The target was the protein with UniProt accession Q56419.

Target sequence: MEGRTLEEVQEEVFKRHGVLVPKKELEDLAKALEEAGLLLTEKVEARLKEEEEKLKRERPMRLAGLSYPEGEREARAFLEAFRASYPGEGEEARVLLMPHLEPSRVPEVYGAALAALEKTPPPERIYLVGVAHRPLKEKAAALPVPFQTPFGPALPDLPALQALDALLPFELFNTPLAFREEHSLELPLFFLKGRFPEARVLPLLVARRSPELGEALKVVLRDFPGLLVLAVDLSHVGPRFGDTPLTRTLAEEARRRDLGFLERLAEGEPEAALAFLGANPTRIDGVEVVASLLPLLRERKGKVLAHRLDLEAPTLSAVGAGTLVL

Starting minibinder: SPIEEAKRLIEEAIRLAQEGREEEALEKLKEAIKILIENGASPEEVAEIAFRAAMELVRRGAPPELILRLAKEVARAAEEAGASPETVQKIAIEAYDRIREEVG

The two are predicted to dock like this:
């Protein structure tokens, strides 16, 4: 009963259906619906608390059998197929930008990431920075638990995570439930864990620009060296994202925008890359991540290895994905 | 003076930590830091105080997690005393850097 009086509801029912329902019966019905809604809410809250407690111990695979194989042998064959889809050679990365879009949609872009990892000495740890698709309590968050993969658990780097938390003006370990279904970590992690099975991981999410995260990570990376991975997609265009239907002209503009952004990052000019996009973060998925990590991207030159604007014909929409090494 | 009161609280915090009364020590340190910030102490001055307390805990053989907790509680005390998020982080980084330089 959305703010209407019971008398107003009674009058509407009579007007529409010719039935006068006594006020007492409407009151009883309203009370029963409210009580049932309270019980449903309590069950949902209890389940969420239970899931949250489980996530304080481990993060299970959610996309095995959907986006990648569940079995280790099949998962290794999957990695090799993706590497083969990119015929080029990679370059050593200290920073790797890679997508989190569904892998089968952009196989050569993930293949380029694998090619870069082939040239990269196995790191002791990986700073994996994804995009929060669910709200966070703070600007950024981490989940300091093993993430399950077909290659075994990706173990957290607890000392580095604790140091990072200590250097932030907010609690880093703040929203476990946001990690439950977060594909921007799970999909890249599959590829990273498959190539670096001994590396520990710092699984991080950014919801909003956090300059504090970049300053803290600069300090932590100095003392806990590792591979920095930005797990971000690029342009989002078309009706699925609240835009007009994709046209050839709009697709060409999106490709230029993506490549212009990546190229400026490759020149070590992350502020120029952001300025090139303007102030519209809905055009590029990863803007909040890049804007948070400026201290780690400045003056670091590199190369764009791959890009694809993945066209979604049924929705007249597209998503860009790229691979950049710095 | 407020600065002499803060110094006294820090000395008391160190004594409490040496006696294994770590929670009471942290509370005294937080109080000292609030007084210093409220009286215009710079981030560098606050970081120096945190560093000195941390080094006494290291000498006592305090576990590493207590040292990191100290850094976080110093930052929290600064925030409670009205420091900006930028100032809070600067204090935490300065203290962390000095501790790392001393212990490796």
């Amino acid at each position: 009963m959305e703010g209407r009086t019971l008398e107003e509801v009674q009058e509407e029912v009579f007007k529409r259906h010719g039935v006068l329902v006594p006020k007492k019966e409407l009151e009883d019905l309203a009370k029963a619906l409210e009580e049932a809604g309270l019980l449903l809410t309590e069950k949902v809250e209890a389940r969420l608390k239970e899931e949250e407690e489980k996530l304080k111990r481990e993060r299970p695979m959610r996309l095995a059998g959907l986006s990648y194989p569940e079995g280790e042998r099949e998962a290794r064959a999957f990695l090799e197929a993706f590497r083969a889809s990119y015929p080029g050679e990679g370059e050593e990365a200290r920073v790797l930008l890679m997508p989190h879009l569904e892998p089968s949609r952009v196989p050569e872009v993930y293949g380029a990431a694998l090619a870069a990892l082939e040239k990269t000495p196995p790191p002791e740890r990986i700073y994996l920075v994804g995009v929060a698709h669910r709200p966070l309590k703070e600007k950024a968050a981490a989940l300091p638990v093993p993430f399950q993969t077909p290659f075994g658990p990706a173990l957290p780097d607890l000392p580095a995570l604790q140091a990072l938390d200590a250097l932030l003006p907010f609690e880093l370990f703040n929203t476990p439930l946001a990690f439950r279904e977060e594909h921007s970590l799970e999909l890249p992690l599959f590829f990273l864990k498959g190539r670096f099975p001994e590396a520990r991981v710092l699984p991080l999410l950014v919801a909003r620009r956090s300059p504090e995260l970049g300053e803290a990570l600069k300090v932590v990376l100095r003392d806990f060296p590792g591979l920095l991975v930005l797990a971000v997609d690029l342009s989002h265009v078309g009706p699925r994202f609240g835009d007009t239907p994709l046209t050839r002209t709009l697709a060409e503009e999106a490709r230029r925008r993506d490549l212009g952004f990546l190229e400026r990052l490759a020149e070590g000019e992350p502020e120029a890359a952001l300025a090139f996009l303007g102030a519209n973060p809905t055009r590029i998925d990863g803007v909040e991540v890049v804007a948070s990590l400026l201290p780690l991207l400045r003056e670091r030159k590199g190369k764009v290895l791959a890009h694809r604007l993945d066209l979604e014909a049924p929705t007249l929409s597209a998503v860009g994905a790229g691979t950049l090494v710095l | 003076s407020p600065i002499e009161e803060a110094k006294r609280l820090i000395e008391e915090a160190i004594r409490l930590a040496q006696e294994g009364r770590e929670e009471e020590a942290l509370e005294k340190l937080k109080e000292a830091i609030k007084i210093l910030i409220e009286n215009g102490a710079s981030p560098e001055e606050v970081a120096e105080i945190a560093f000195r307390a941390a080094m006494e805990l290291v000498r006592r053989g305090a576990p590493p997690e207590l040292i990191l907790r100290l850094a976080k509680e110093v930052a929290r005390a600064a925030e409670e005393a009205g420091a900006s998020p930028e100032t809070v982080q600067k204090i935490a980084i300065e203290a962390y850097d000095r501790i790392r330089e001393e212990v490796g």

Every structure here was computed, and every outcome reflects a prediction about the interface, not a measured affinity.

We began with two swaps in the binder's fifth helix, Q89N and I93K. Q89 had hydrogen-bonded to the backbone of target L167 and E212, while I93 had rested against target V219. The variant came out behind in the prediction, so the starting design remained the incumbent, our best so far. The binder could not be placed reliably. Perhaps asparagine was too short to reach that backbone, or lysine's charge was unwelcome beside a valine.

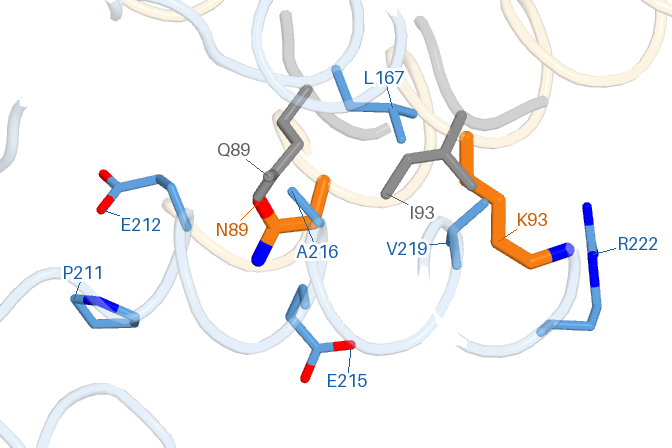
Q89N and I93K near target L167, E212 and V219, with old side chains in gray, new ones in orange and target residues in blue. Only one of the repeated predictions is pictured each time, with dashes for its possible hydrogen bonds; the description keeps to bonds found in a majority of the models.

Next came A71V in helix 4 and I99F in helix 5, where neither original residue had made lasting contact with the target. Predicted affinity increased, and this variant became the incumbent. V71 grazed target A166, while F99 stayed out of the interface. Nearby, binder L68 gained contact with target A163 and A166, and binder K72 with A166. Helix 4 may have settled more snugly, although neither swap could be credited alone.

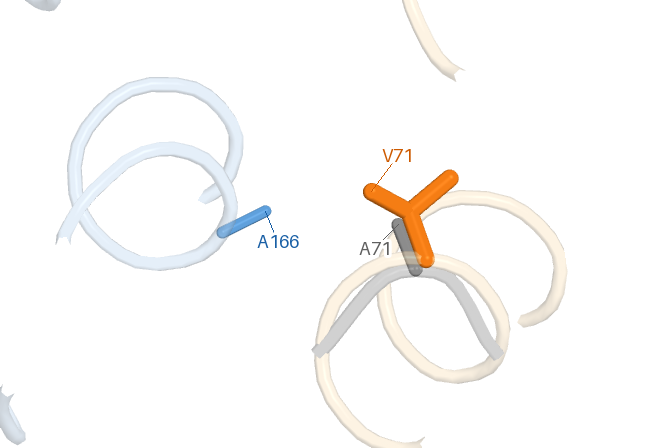
A71V beside target A166.

The third variant combined P85L with Q89N, both in helix 5. P85 had lain against target P169, and Q89 still had its hydrogen bonds to the target backbone. This was a far poorer predicted binder, and the incumbent stayed. With no trustworthy pose to inspect, we could only suspect the shortened amide, the loss of proline's rigid ring, or both.

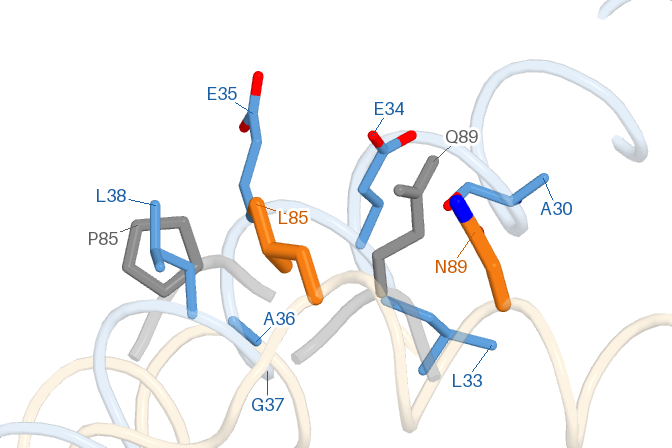
P85L and Q89N, with the previous binder overlaid on the variant's pose and target L33, E34 and L38 among the residues drawn.

Then L68Y, Q89R and F99I arrived together. In helix 4, L68 had covered target Q162, A163 and A166; Q89 had bonded to target L167 and E212; F99 had no regular partner on the target. Predicted affinity fell sharply, and none of the swaps was kept. No convincing complex emerged. Tyrosine may have been too bulky for the leucine's place, and arginine may have been a poor substitute for a neutral amide that can both donate and accept hydrogen bonds.

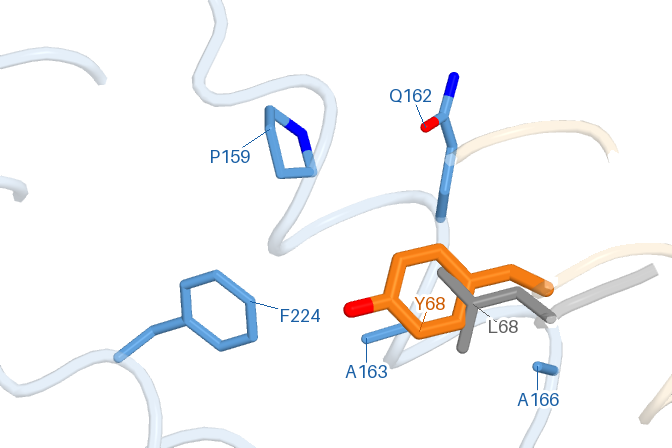
L68Y among target Q162, A163, A166 and F224.

What about I93V with F99I? In the incumbent, I93 had leaned on target L167 and V219, and F99 had stood apart from the interface. The pair came out far ahead in the prediction, and both swaps were carried forward. V93 only brushed those same target residues, and the restored I99 made no lasting contact. The contacts did not explain so large a gain, or tell us which swap supplied it.

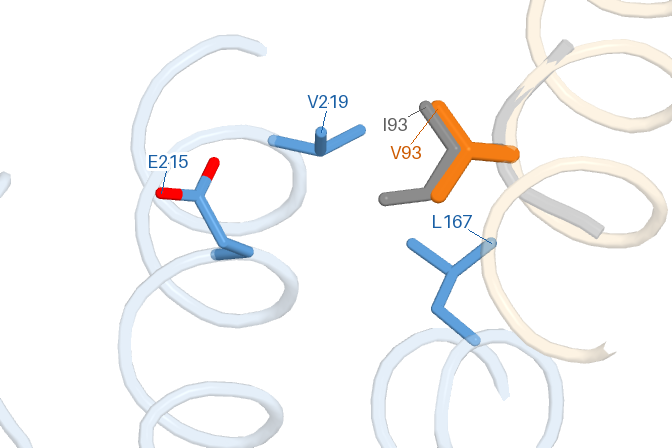
I93V near target L167, E215 and V219.

The next variant carried Q89F and V93I. Q89 had linked the backbone of target L167 and E212, and V93 had lightly touched target L167 and V219. Together the swaps were predicted to be strongly deleterious, leaving the incumbent in place. The binder's position was uncertain, but a phenyl ring cannot reproduce glutamine's hydrogen bonds, which made Q89F a plausible cause.

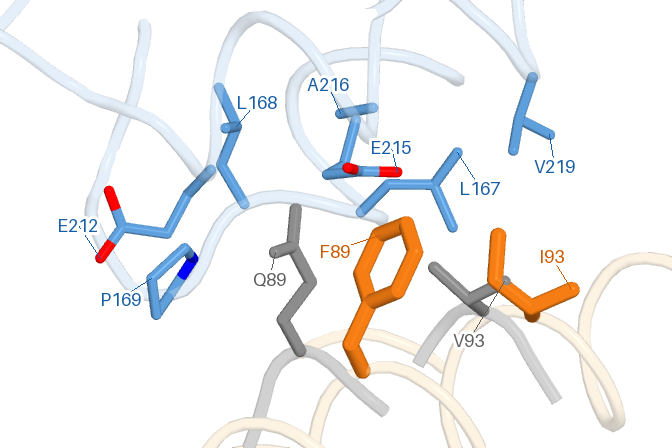
Q89F and V93I with target L167, P169, E212 and V219.

V93I was then paired with A75V in helix 4. A75 had made no consistent target contact, and V93 had just reached target L167 and V219. This was probably a poorer predicted binder, and it was not kept. V75 skimmed target A166, L168 and P169, and I93 sat against target V219, but the binder shifted and its L68 lost contact with target A166. Extra bulk at position 75 might have nudged helix 4 out of place.

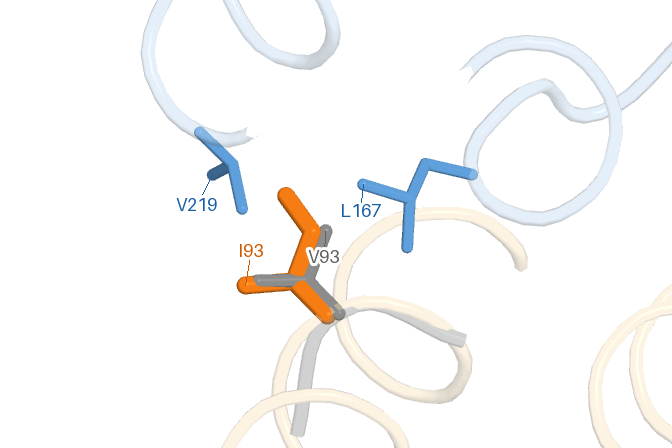
V93I beside target L167 and V219.

We moved on to A25L in helix 2, V71I in helix 4 and D97E in helix 5. In this incumbent, neither A25 nor V71 had touched the target consistently, whereas D97 had formed a salt bridge with target R222. Predicted affinity rose, and all three swaps entered the incumbent. L25 stayed clear of the target, I71 brushed target A166, and E97 kept the bridge. Binder E65 gained a backbone hydrogen bond with target Q162, and binder R100 came against target R222 despite their like charges. A small adjustment of helix 4 may have helped, but the three effects could not be separated.

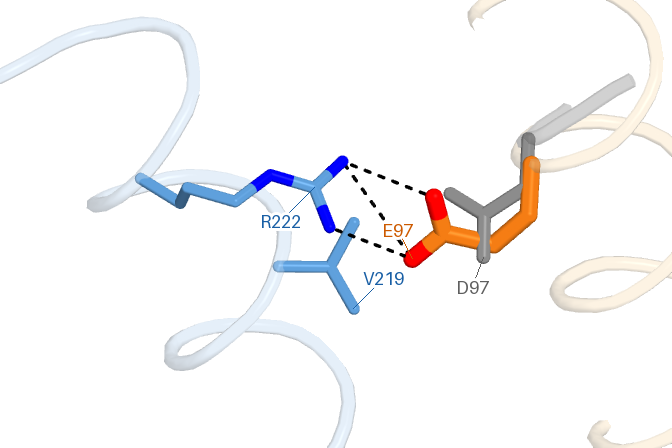
D97E near target V219 and R222.

A single swap followed, P85R, replacing the proline that had rested on target P169. It was predicted to be neutral, so the incumbent kept its proline. Arginine preserved the contact with P169 and added a salt bridge to target E138. One reading was that the cost of ordering and desolvating a long, charged side chain cancelled the benefit of the bridge.

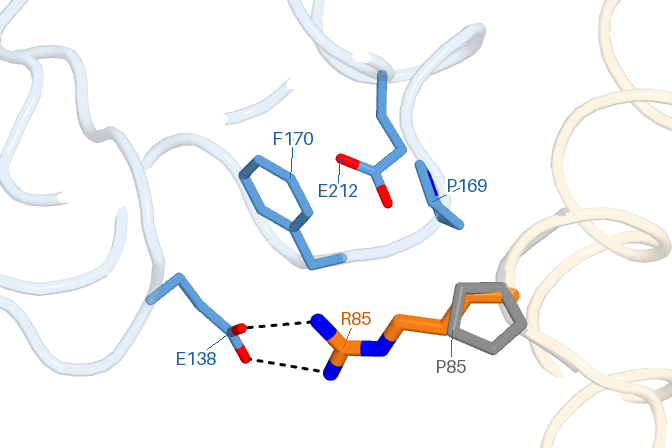
P85R with target E138, P169 and F170.

Another variant joined V93I to E97D. Here V93 had been in contact with target L167, and E97 had paired with target R222. Predicted affinity was essentially unchanged, and the incumbent stood. I93 reached both L167 and V219 on the target, and D97 maintained the salt bridge. Binder E65 lost its contacts with target Q162, while the like-charge approach of binder R100 to target R222 disappeared. Those changes may have balanced; in any case, isoleucine at 93 seemed tolerable in this setting.

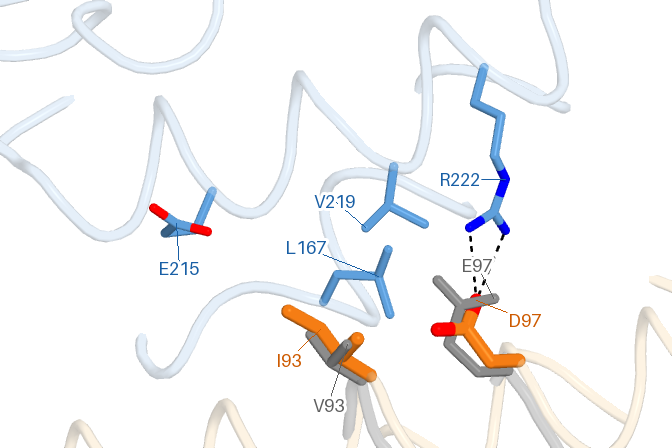
V93I and E97D alongside target L167, V219 and R222.

Then came Q89Y on its own. The glutamine had nestled against target P169 and E212 while hydrogen-bonding to the backbone of target L167 and E212. The variant finished far behind in the prediction and was dropped. No dependable binding pose remained, and this time the loss belonged to position 89 alone. The site apparently called for glutamine's particular reach and amide group, which would also fit the earlier variants carrying asparagine, arginine or phenylalanine.

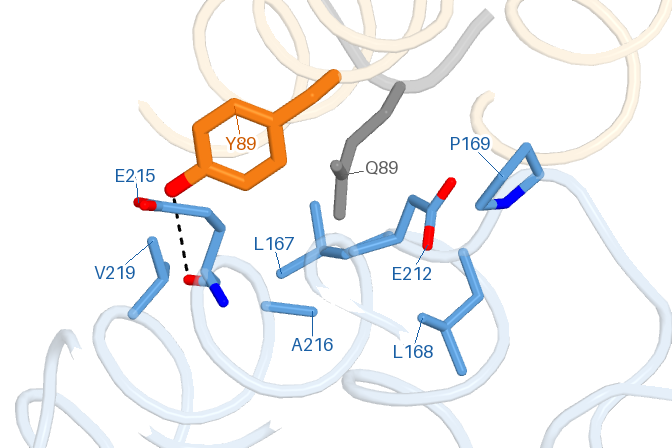
Q89Y among target L167, P169, E212 and A216.

After that, A75G was combined with E97D. A75 had lacked a stable partner on the target, and E97 had bridged to target R222. The result was a slightly better predicted binder, which took over as incumbent. G75 made no lasting contact either, D97 retained the bridge, and binder R100 no longer pressed against R222. Removing a methyl group may have given helix 4 a little room, consistent with the valine result, but the contacts offered no clear explanation and the glycine was never tested alone.

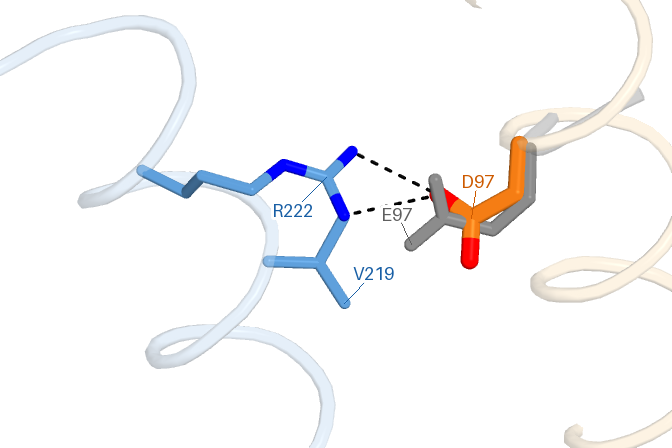
E97D next to target V219 and R222.

V93M came by itself, replacing a valine that had made only glancing contact with target L167 and V219. The variant came out about level in the prediction, and the incumbent kept its valine. Methionine lay against target L167 and E215, while binder L68 lost contact with target A166. Position 93 appeared able to accommodate a longer, flexible nonpolar side chain without gaining from it.

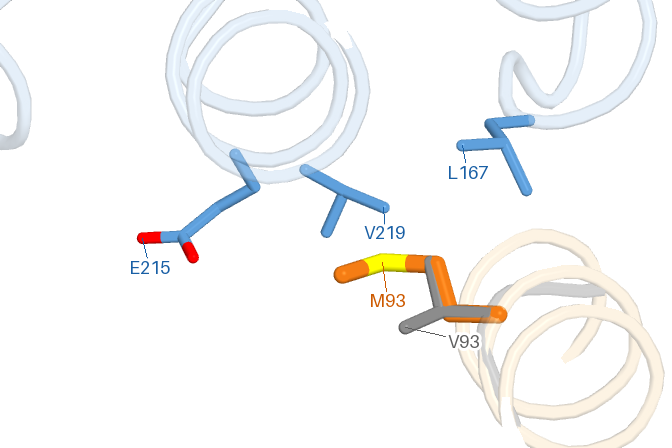
V93M near target L167, E215 and V219.

We turned to L68S with Y96L. L68 had lain across target Q162, A163 and A166. In helix 5, Y96 had contacted target L167, V219 and D223, also hydrogen-bonding to that aspartate. Predicted affinity decreased steeply, and the incumbent held. The variant found no reliable seat on the target. Shrinking both side chains presumably removed nonpolar packing along with tyrosine's hydrogen bond, though either swap could have dominated.

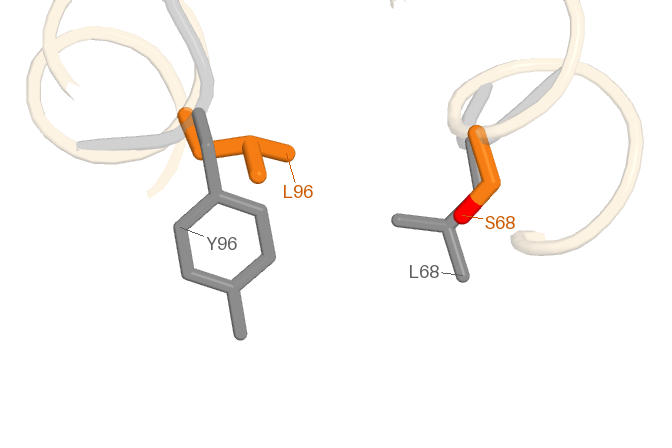
Y96L and L68S, with the previous binder overlaid on the variant's pose.

That left the variant that introduced A75G and E97D as the best overall. It was a far better predicted binder than the starting design, from which it differed by A25L, A71I, A75G and I93V.

Its sequence: SPIEEAKRLIEEAIRLAQEGREEELLEKLKEAIKILIENGASPEEVAEIAFRAAMELVRRGAPPELILRLIKEVGRAAEEAGASPETVQKIAVEAYDRIREEVG

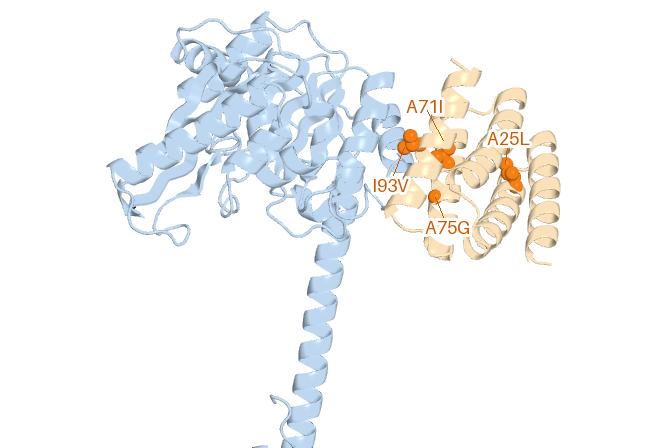
The whole final complex, with the target in pale blue, the binder in pale orange and the side chains that differ from the start as orange spheres.

So what did this target want? The predictions favored an interface carried by binder helices 4 and 5, most clearly with glutamine at 89 hydrogen-bonding to the backbone of target L167 and E212. They favored keeping leucine at 68 over target A163 and A166, together with tyrosine at 96 against target L167, V219 and D223. Binder P85, V88 and A92 added nonpolar contact around target L167 and P169. Binder K72, R76 and R100, never varied, formed salt bridges with target D165, E171 and D223 respectively, and either acidic residue at 97 paired with target R222.

More tentatively, the predictions favored a branched nonpolar side chain at 71, a very small residue at 75 and a nonpolar one at 93, where valine sufficed. They argued against replacing Q89 or shrinking 68 and 96 together and, less certainly, against bulk at 75 or lysine at 93.